# Fitting a nanobody to a HigA-family antidote protein

The starting design was a nanobody of 121 residues, set against a largely helical patch on an addiction module antidote protein of the HigA family.

Target sequence: MKKKLHPVHPGEVLWEEFLKPMGISQNRLAVNIGVPPRRINEIVLGKRGITADTALRLAKFFGASAEFWLGLQSQYDLDVTAEELGERLEQEVRAYANAV

Starting nanobody: QVQLVESGGGLVQAGGSLRLSCTASGYDGPPNLMAWYRQAPGKERELVAAILNTGGTKYADSVKGRFTISRDNTKNTVSLQMDSLKPEDTAVYYCNASIADLTRYRVLRFWGQGTQVTVSS

Backbone model:
Amino acid sequence: MKKKLHPVHPGEVLWEEFLKPMGISQNRLAVNIGVPPRRINEIVLGKRGITADTALRLAKFFGASAEFWLGLQSQYDLDVTAEELGERLEQEVRAYANAV
Amino acid sequence: QVQLVESGGGLVQAGGSLRLSCTASGYDGPPNLMAWYRQAPGKERELVAAILNTGGTKYADSVKGRFTISRDNTKNTVSLQMDSLKPEDTAVYYCNASIADLTRYRVLRFWGQGTQVTVSS
């Protein structure tokens, strides 16, 4: 595989893989899972992360696990943070075996 | 390896019925979304019907009232009952599965090889 292009926000997955294929609006999702519509909109736009509360609600509604949603968020956070750190992680931290 | 195996296609006269079936194998648990798409010669592939593992469904407008999607999560099987068939329903029908993968934290998509449905006048 060639290198990954950019981090994938969980909101992109929610929109492209769940809402669009099923024809479910952001407002209809928000009503059905009992959250403000602004929360769903901000998640889809990549402005808000998925919390455990939201993950449990999405899992109940769509049948995917809460662990899936939280895992998407965790992977996104790692990807973004790794890009921001760049070479600093290697410059600032040595693996335990290498430090000896 | 995930495999989707379709069956049930064939030749039928207008007004007739067919039932398509697709079984997903090679992973643990039911796919979150299973769907049928179709593609006629010279046209783009289009969604026919989709069903979540929770039972929620979506139908293309052109098939509403004539087609019914259903699934059996214990067998990872999706079926499409196609009634009142019309010549314009002639296409290759493809099974599709979307898996919310916990190992890769991605949605994985798999396609069957397709089954031909031909509706004669």
């Amino acid at each position: 595989m060639k290198k990954k292009l950019h981090p994938v926000h969980p909101g992109e997955v929610l929109w492209e893989e769940f809402l669009k294929p099923m024809g479910i609006s952001q407002n209809r999702l928000a009503v059905n899972i009992g959250v403000p519509p602004r929360r769903i909109n901000e998640i889809v736009l990549g402005k808000r992360g998925i919390t455990a509360d939201t993950a449990l609600r999405l899992a109940k509604f769509f049948g995917a696990s809460a662990e899936f949603w939280l895992g998407l968020q965790s992977q996104y956070d790692l990807d973004v943070t790794a890009e921001e750190l760049g070479e600093r992680l290697e410059q600032e931290v040595r693996a335990y075996a290498n430090a000896v | 390896q995930v495999q989707l195996v379709e069956s049930g296609g064939g030749l039928v006269q207008a007004g007739g019925s067919l039932r398509l079936s697709c079984t997903a194998s090679g992973y643990d648990g039911p796919p979150n979304l299973m769907a049928w798409y179709r593609q006629a010669p010279g046209k783009e592939r289009e969604l026919v019907a989709a069903i979540l593992n929770t039972g929620g469904t979506k139908y293309a407008d052109s098939v509403k009232g004539r087609f019914t999607i259903s699934r059996d999560n214990t067998k990872n099987t999706v079926s499409l009952q196609m009634d009142s068939l019309k010549p314009e329903d002639t296409a290759v029908y493809y099974c599709n599965a979307s898996i919310a993968d916990l190992t890769r934290y991605r949605v994985l998509r798999f396609w069957g090889q397709g089954t031909q449905v031909t509706v004669s006048s």

Numbering runs sequentially along each chain and follows no antibody scheme. All structures and binding changes described here were computed, and none was measured in the laboratory.

From the nanobody's CDR2 loop, Leu52 lay against target Met22 and Phe62, Asn53 against Gly63, and Lys58 against Met22. From CDR3, Ala100, Leu102 and Val107 gathered around target Phe68, with Leu102 also reaching Glu67 and Val107 reaching Glu17. The nanobody's Tyr105 rested on target Gly71, and its Arg109 formed a salt bridge with Glu17. Each mutant was built from the current lead, the best design up to that point, and compared with it.

## Asparagine 53 to serine and arginine 109 to lysine

With these edits, predicted binding improved over the starting design. Asn53 had rested on target Gly63, whereas the shorter serine only grazed Phe62 and Gly63. Lys109 kept the positive charge and the salt bridge to target Glu17. These contacts offered no evident reason for the gain. Both edits were carried forward.

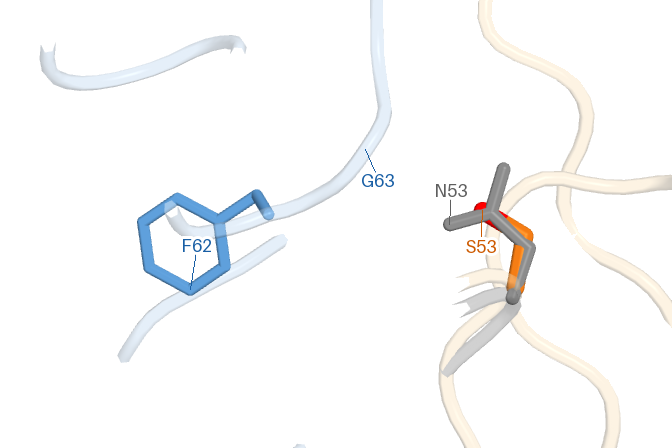
Asparagine 53 to serine beside target Phe62 and Gly63, with the old side chain gray, the new one orange and target residues blue. Each close-up shows one of several predicted models, with close polar atoms joined by dashes; the text counts only contacts that most of the models share.

## Glycine 56 to leucine and valine 107 to alanine

Between this mutant and the current lead, the lead was by far the better predicted binder. Gly56 had skimmed target Met22, and leucine reached Phe61. Ala107 retained valine's contact with target Glu17 and added Phe18, while the nanobody's Leu33 settled on Met22. The added contacts did not account for the loss, though alanine offers less nonpolar surface to bury.

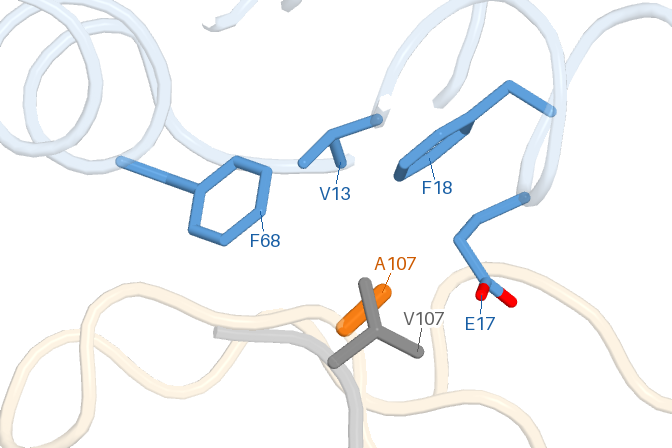
Valine 107 to alanine, with target Val13, Glu17, Phe18 and Phe68.

## Leucine 52 to phenylalanine and serine 53 to alanine

With Phe52 and Ala53 in place, the nanobody fell far below the current lead in predicted binding. The ring kept leucine's contacts with target Met22 and Phe62 and extended to Ile24. Alanine lost serine's light touch on target Phe62 and Gly63. A rigid ring may have suited this space less well than a branched aliphatic chain.

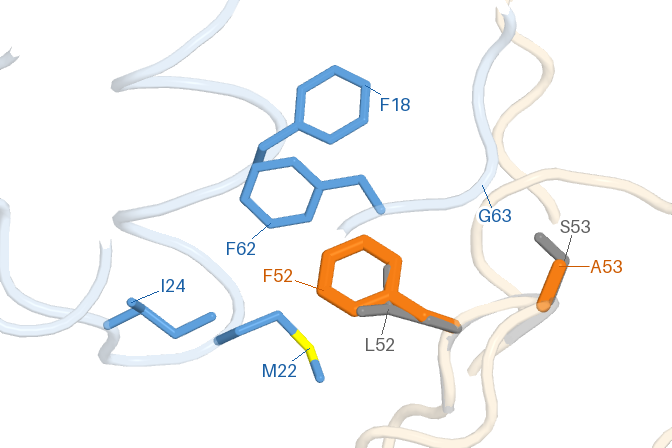
Leucine 52 to phenylalanine and serine 53 to alanine, near target Met22, Ile24, Phe62 and Gly63.

## Asparagine 32 to tryptophan and aspartate 101 to phenylalanine

Set against the current lead, this mutant stood far lower in modelled binding. Asn32, in CDR1, had lain against target Phe18 and hydrogen-bonded to the Ala64 backbone. Tryptophan gave up that bond and spread over Phe18, Phe62 and Ala64. Position 101 only brushed target Phe68 in either form. Tryptophan was possibly too bulky, despite new contacts elsewhere, including a hydrogen bond from the nanobody's Thr54 to the target's Phe61 backbone.

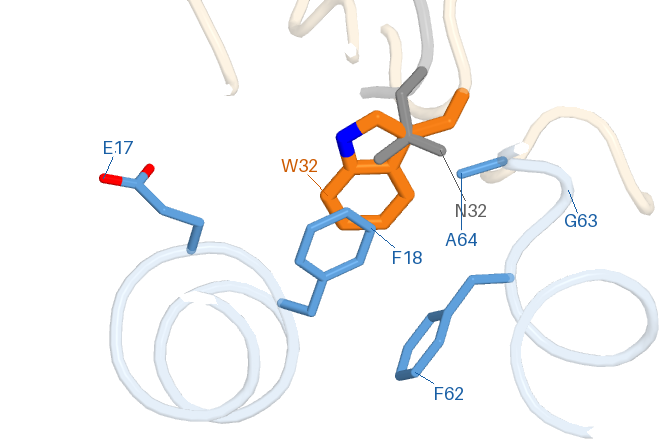
Asparagine 32 to tryptophan, with target Phe18, Phe62 and Ala64.

## Leucine 52 to asparagine and glycine 56 to glutamate

The predicted effect of this pair on target engagement was a loss. Asn52 held target Met22 but let go of Phe62. Where glycine had hardly met the target, Glu56 formed a salt bridge with Arg28, and the nanobody's Ser53 gained a hydrogen bond to the Phe62 backbone. Exposed polar contacts often yield little because water competes for them, and these perhaps failed to repay the lost hydrophobic packing.

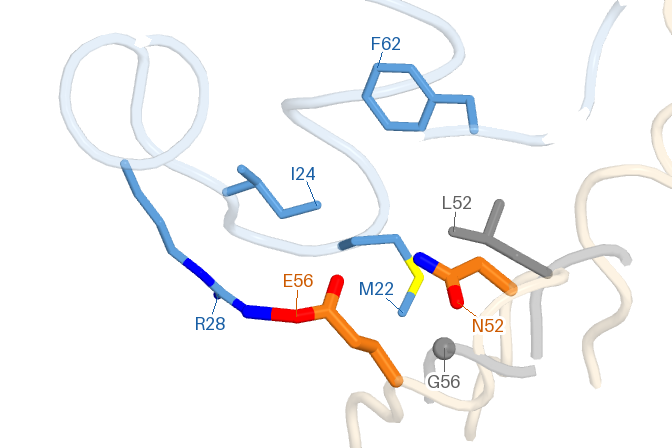
Leucine 52 to asparagine and glycine 56 to glutamate, with target Met22, Arg28 and Phe62.

## Glycine 56 to arginine and lysine 58 to proline

These edits sharply weakened predicted binding relative to the current lead. Lys58 had lain along target Met22 and Gly23, and Gly56 had just reached Met22. The mutant could not be placed reliably on the target, so its contacts were unknown. Proline restricts the backbone and lacks an amide hydrogen, and may have distorted CDR2, although arginine could also have contributed.

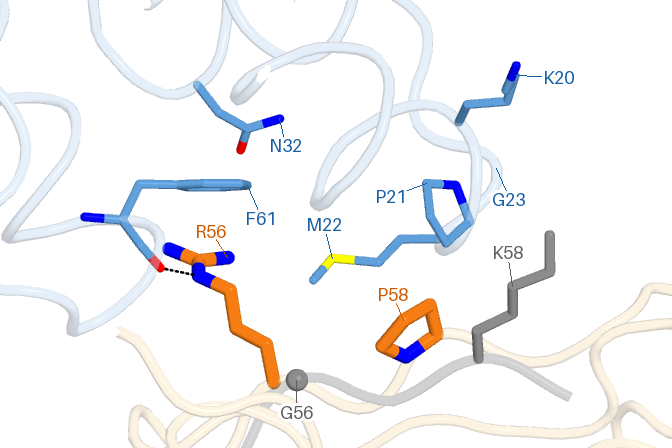
Glycine 56 to arginine and lysine 58 to proline, with target Pro21, Met22, Gly23 and Phe61.

## Leucine 33 to alanine and alanine 100 to valine

Of the two designs, the current lead was expected to bind much better than the mutant. Leu33 had lightly touched target Pro21 and Met22, whereas alanine made no lasting contact. Val100 sat on target Phe68 just as alanine had. Shortening one side chain may have left a gap, or branching the other may have crowded the ring.

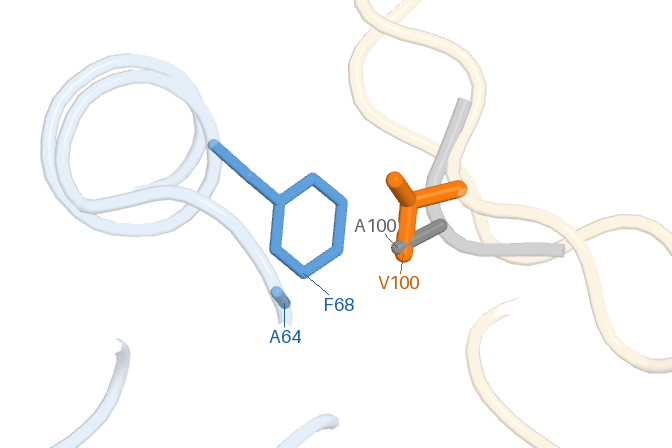
Alanine 100 to valine beside target Ala64 and Phe68.

## Asparagine 32 to valine and arginine 106 to glutamate

Carrying Val32 and Glu106, the nanobody outperformed the current lead in predicted binding. Valine surrendered asparagine's hydrogen bond to the target's Ala64 backbone but fitted against both Phe18 and Ala64, suggesting that a compact nonpolar group suited this spot. Position 106 remained at the fringe of target Phe68 and Leu72 despite its reversed charge. Neither edit could be credited alone, and both were kept.

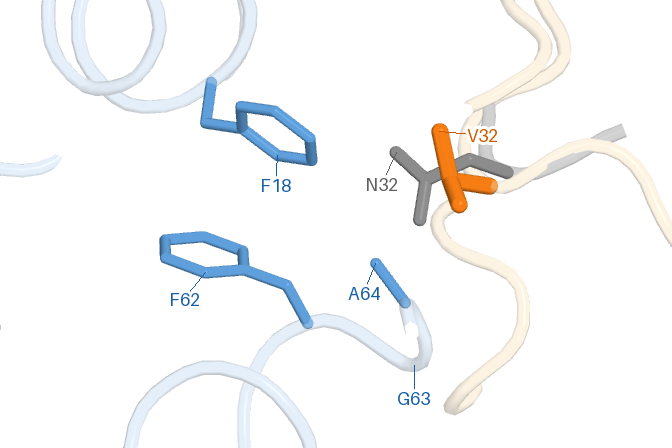
Asparagine 32 to valine, with target Phe18, Phe62, Gly63 and Ala64.

## Valine 32 to isoleucine and alanine 50 to valine

This mutant ranked far behind the current lead in computed binding. Ile32 met target Phe18 and Ala64 as valine had, and Val50 turned a glancing contact with Met22 into a firmer one. The nanobody's Lys58 gained target Gly23, while its Leu102 lost Glu67. The extra bulk may have shifted the fit, but such modest contact changes left the size of the loss unexplained.

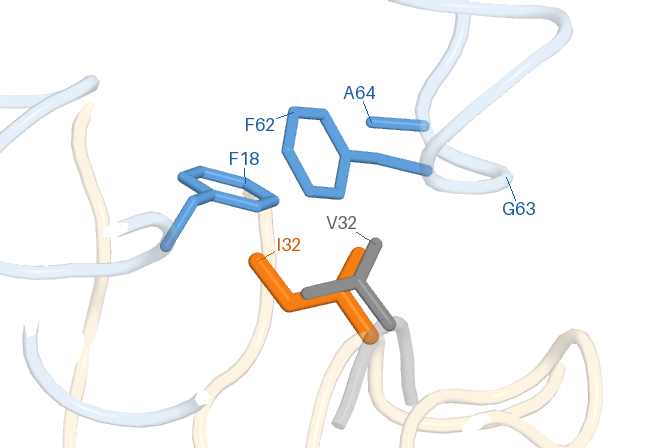
Valine 32 to isoleucine, with target Phe18 and Ala64.

## Valine 32 to arginine and leucine 33 to tyrosine

For engagement of the target, these edits brought a predicted decline. Arg32 kept valine's contact with target Phe18 and hydrogen-bonded to the Glu17 backbone, but left Ala64. Tyr33 lay more fully on target Pro21 and Met22 than leucine had. Elsewhere, the backbone of the nanobody's Arg104 bonded to target Gln75, while Leu52 lost Phe62. Enlarging CDR1 may thus have disturbed the packing of CDR2.

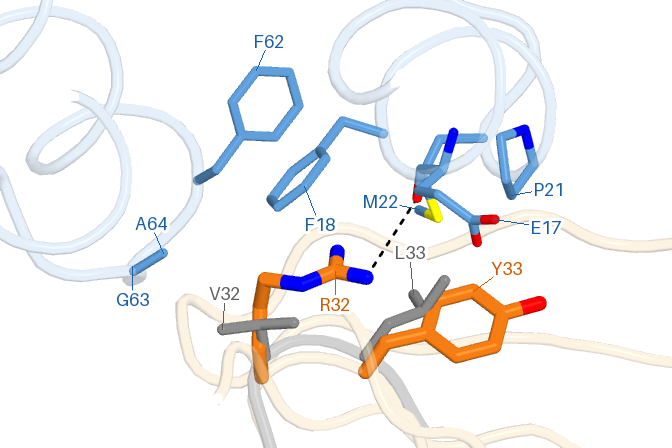
Valine 32 to arginine and leucine 33 to tyrosine, near target Glu17, Phe18, Pro21, Met22 and Ala64.

## Leucine 102 to glutamate and valine 107 to histidine

Predicted binding dropped steeply from that of the current lead with these edits. Glu102 exchanged leucine's packing against target Glu67 and Phe68 for a hydrogen bond to Ser65. His107 added target Val13 and Phe18 to valine's partners, Glu17 and Phe68. Plausibly, both side chains were too polar for the aromatic surface, and the new carboxylate may also have been repelled by target Glu67.

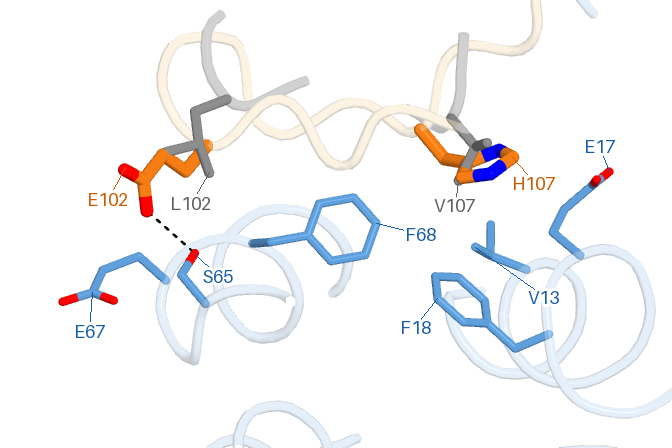
Leucine 102 to glutamate and valine 107 to histidine, with target Glu17, Phe18, Ser65, Glu67 and Phe68.

## Leucine 33 to methionine and glycine 56 to isoleucine

Of this mutant and the current lead, the better predicted binder was the mutant. Leu33 had only skirted target Glu17, Pro21 and Met22, whereas flexible methionine settled on Met22. Ile56 reached target Phe61, which glycine had not, and the nanobody's Val107 gained Phe18. Added nonpolar contact probably helped, although leucine at 56 had also reached Phe61 in a much poorer mutant with a different second edit. Both edits joined the lead.

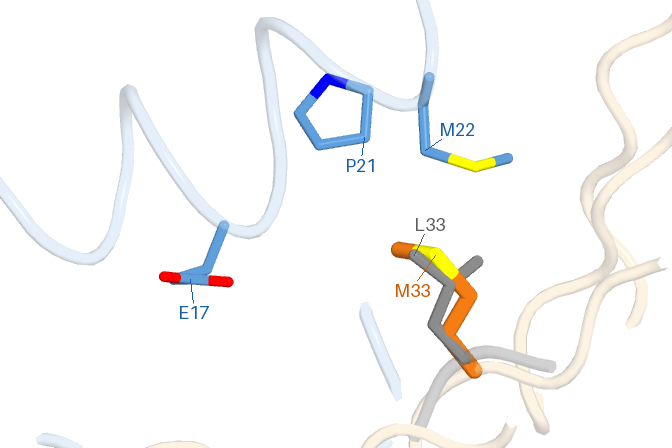
Leucine 33 to methionine, with target Glu17, Pro21 and Met22.

## Valine 32 to aspartate and leucine 52 to alanine

With Asp32 and Ala52 in place, the nanobody was predicted to underperform the current lead by a wide margin. Aspartate kept target Ala64 but lost Phe18. Alanine lost target Met22 and scarcely reached Phe62. The nanobody's Ile56 picked up Met22, but this apparently could not offset two weakened hydrophobic contacts and a charge placed near nonpolar surface.

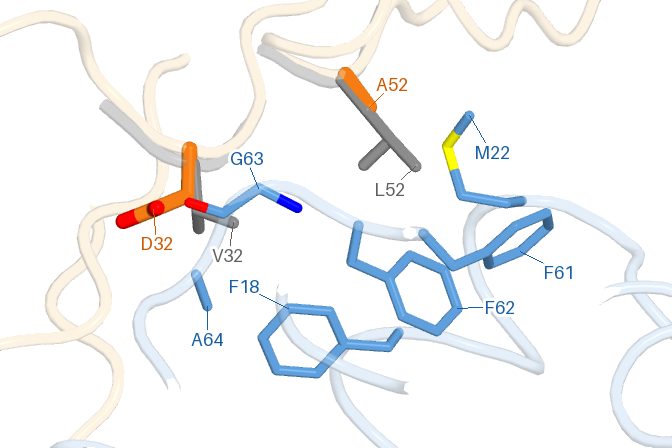
Valine 32 to aspartate and leucine 52 to alanine, with target Phe18, Met22, Phe62 and Ala64.

## Valine 32 to alanine and lysine 58 to arginine

This mutant stood about level with the current lead in modelled binding. Ala32 retained target Phe18 but lost Ala64. Arg58 stayed on target Met22, as lysine had, and added hydrogen bonds to the backbone of Lys20 and Pro21. Either both edits were tolerated or a gain balanced a loss. The lead was retained.

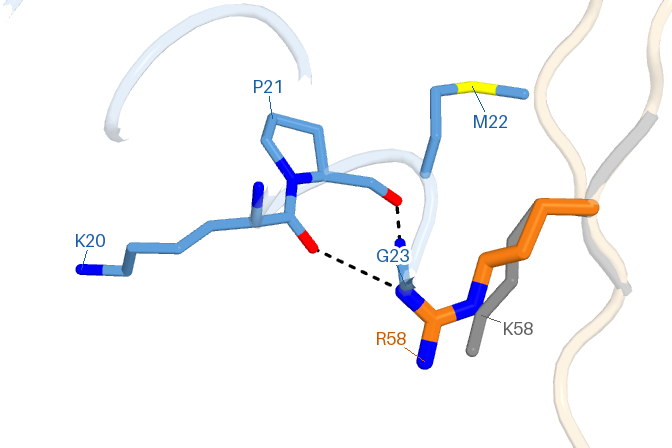
Lysine 58 to arginine, with target Lys20, Pro21, Met22 and Gly23.

## Lysine 58 to asparagine and glutamate 106 to alanine

The predicted result of these edits for target engagement was essentially no change. Asn58 preserved the contact with target Met22 and hydrogen-bonded to the Pro21 backbone. Ala106, like glutamate, stayed at the edge of target Phe68, and it also brushed Leu72. Neither of the removed charges appeared essential. The edits were not adopted.

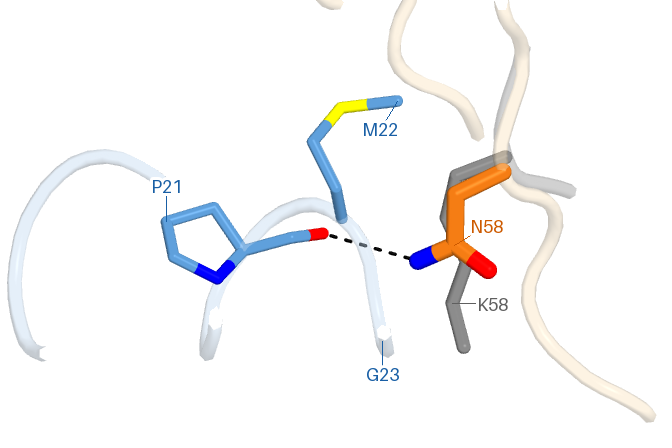
Lysine 58 to asparagine, with target Pro21, Met22 and Gly23.

## Leucine 52 to tyrosine and serine 53 to arginine

This pair left predicted binding far weaker than that of the current lead. Tyr52 kept target Met22 and Phe62, added Phe18 and hydrogen-bonded to its backbone. Arg53 replaced serine's faint contacts by lying on target Gly63 and bonding to its backbone. The richer contacts did not explain the loss, but the earlier phenylalanine mutant also hinted that position 52 accommodated rings poorly.

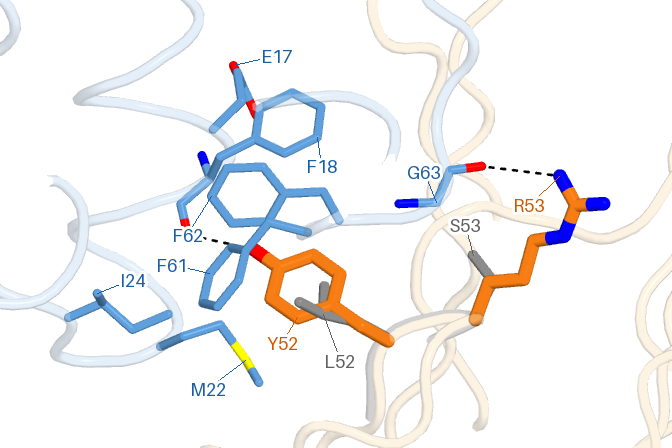
Leucine 52 to tyrosine and serine 53 to arginine, with target Phe18, Met22, Phe62 and Gly63.

## Alanine 50 to lysine and serine 53 to lysine

Between the double lysine mutant and the current lead, neither was clearly the better predicted binder. Lys50 pressed on target Met22, which alanine had only grazed, while the nanobody's Met33 moved from Met22 to Phe18. Lys53 engaged target Gly63 just as arginine had, which cast further suspicion on tyrosine in the preceding mutant. The lead stayed as it was.

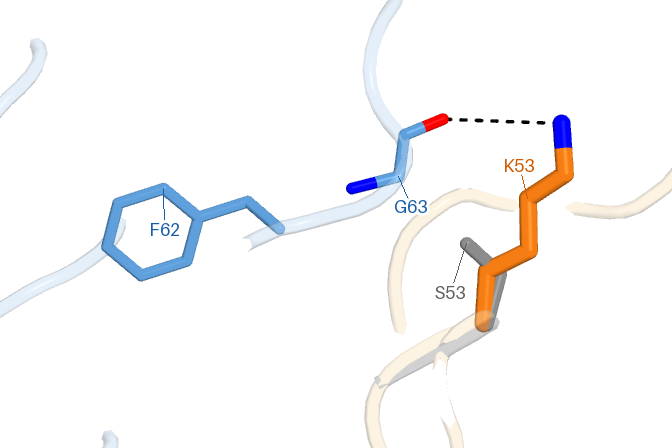
Serine 53 to lysine beside target Phe62 and Gly63.

## Lysine 58 to glutamine and leucine 102 to isoleucine

With Gln58 and Ile102 in place, the nanobody roughly matched the current lead in predicted binding. Glutamine took over lysine's contact with target Met22. Isoleucine lost target Glu67 but kept Phe68, suggesting that nonpolar cover of the ring mattered more than the exact shape of the side chain. Neither edit was carried forward.

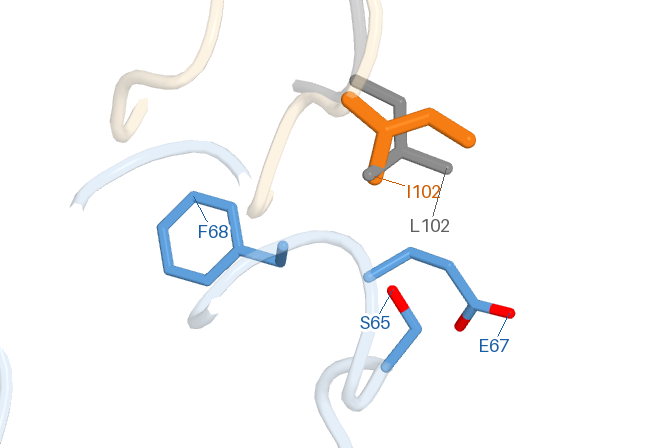
Leucine 102 to isoleucine, with target Ser65, Glu67 and Phe68.

## The resulting design

The best design overall combined asparagine 32 to valine, leucine 33 to methionine, asparagine 53 to serine, glycine 56 to isoleucine, arginine 106 to glutamate and arginine 109 to lysine. It was predicted to bind far better than the starting design, with a confidently modelled interface.

Final nanobody: QVQLVESGGGLVQAGGSLRLSCTASGYDGPPVMMAWYRQAPGKERELVAAILSTGITKYADSVKGRFTISRDNTKNTVSLQMDSLKPEDTAVYYCNASIADLTRYEVLKFWGQGTQVTVSS

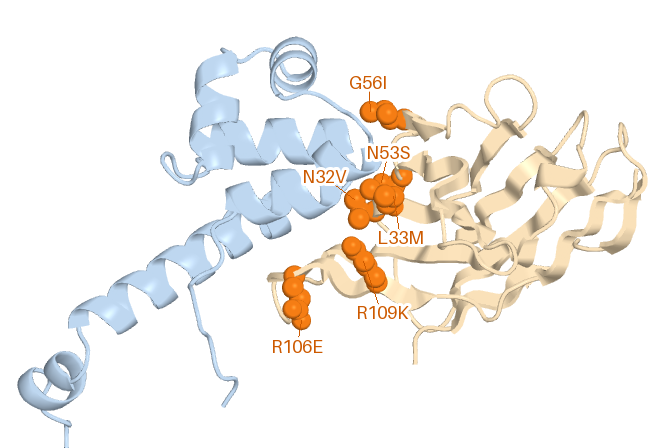
The whole final complex, with the target pale blue, the nanobody pale orange and side chains that differ from the start as orange spheres.

## What the target asked of a binder

The predictions favored moderately sized nonpolar side chains over the target's Phe18, Met22, Phe61, Phe62 and Phe68. Because edits came in pairs, the preferences of single positions remained inferences.

In CDR1, they favored a small residue at 32, valine or possibly alanine, against target Phe18, and methionine at 33 against Met22. In CDR2, Leu52 bridged target Met22 and Phe62, and every mutant that replaced it fared worse. The nanobody's Ile56 covered target Phe61, while its unedited Thr54 bonded to that residue's backbone. In CDR3, the predictions favored Ala100 and leucine or isoleucine at 102 on target Phe68, Val107 near Glu17 and Phe18, and a retained positive charge at 109 opposite Glu17. The unedited Tyr105 rested on target Gly71 and Gln75. Nanobody positions 58 and 106 were more permissive, accepting both charged and neutral residues.

The predictions argued against bulky or charged residues at nanobody position 32, aromatic or shortened ones at 52, proline at 58, and polar replacements at 102 and 107. Extra hydrogen bonds or salt bridges did not rescue mutants that gave up hydrophobic packing.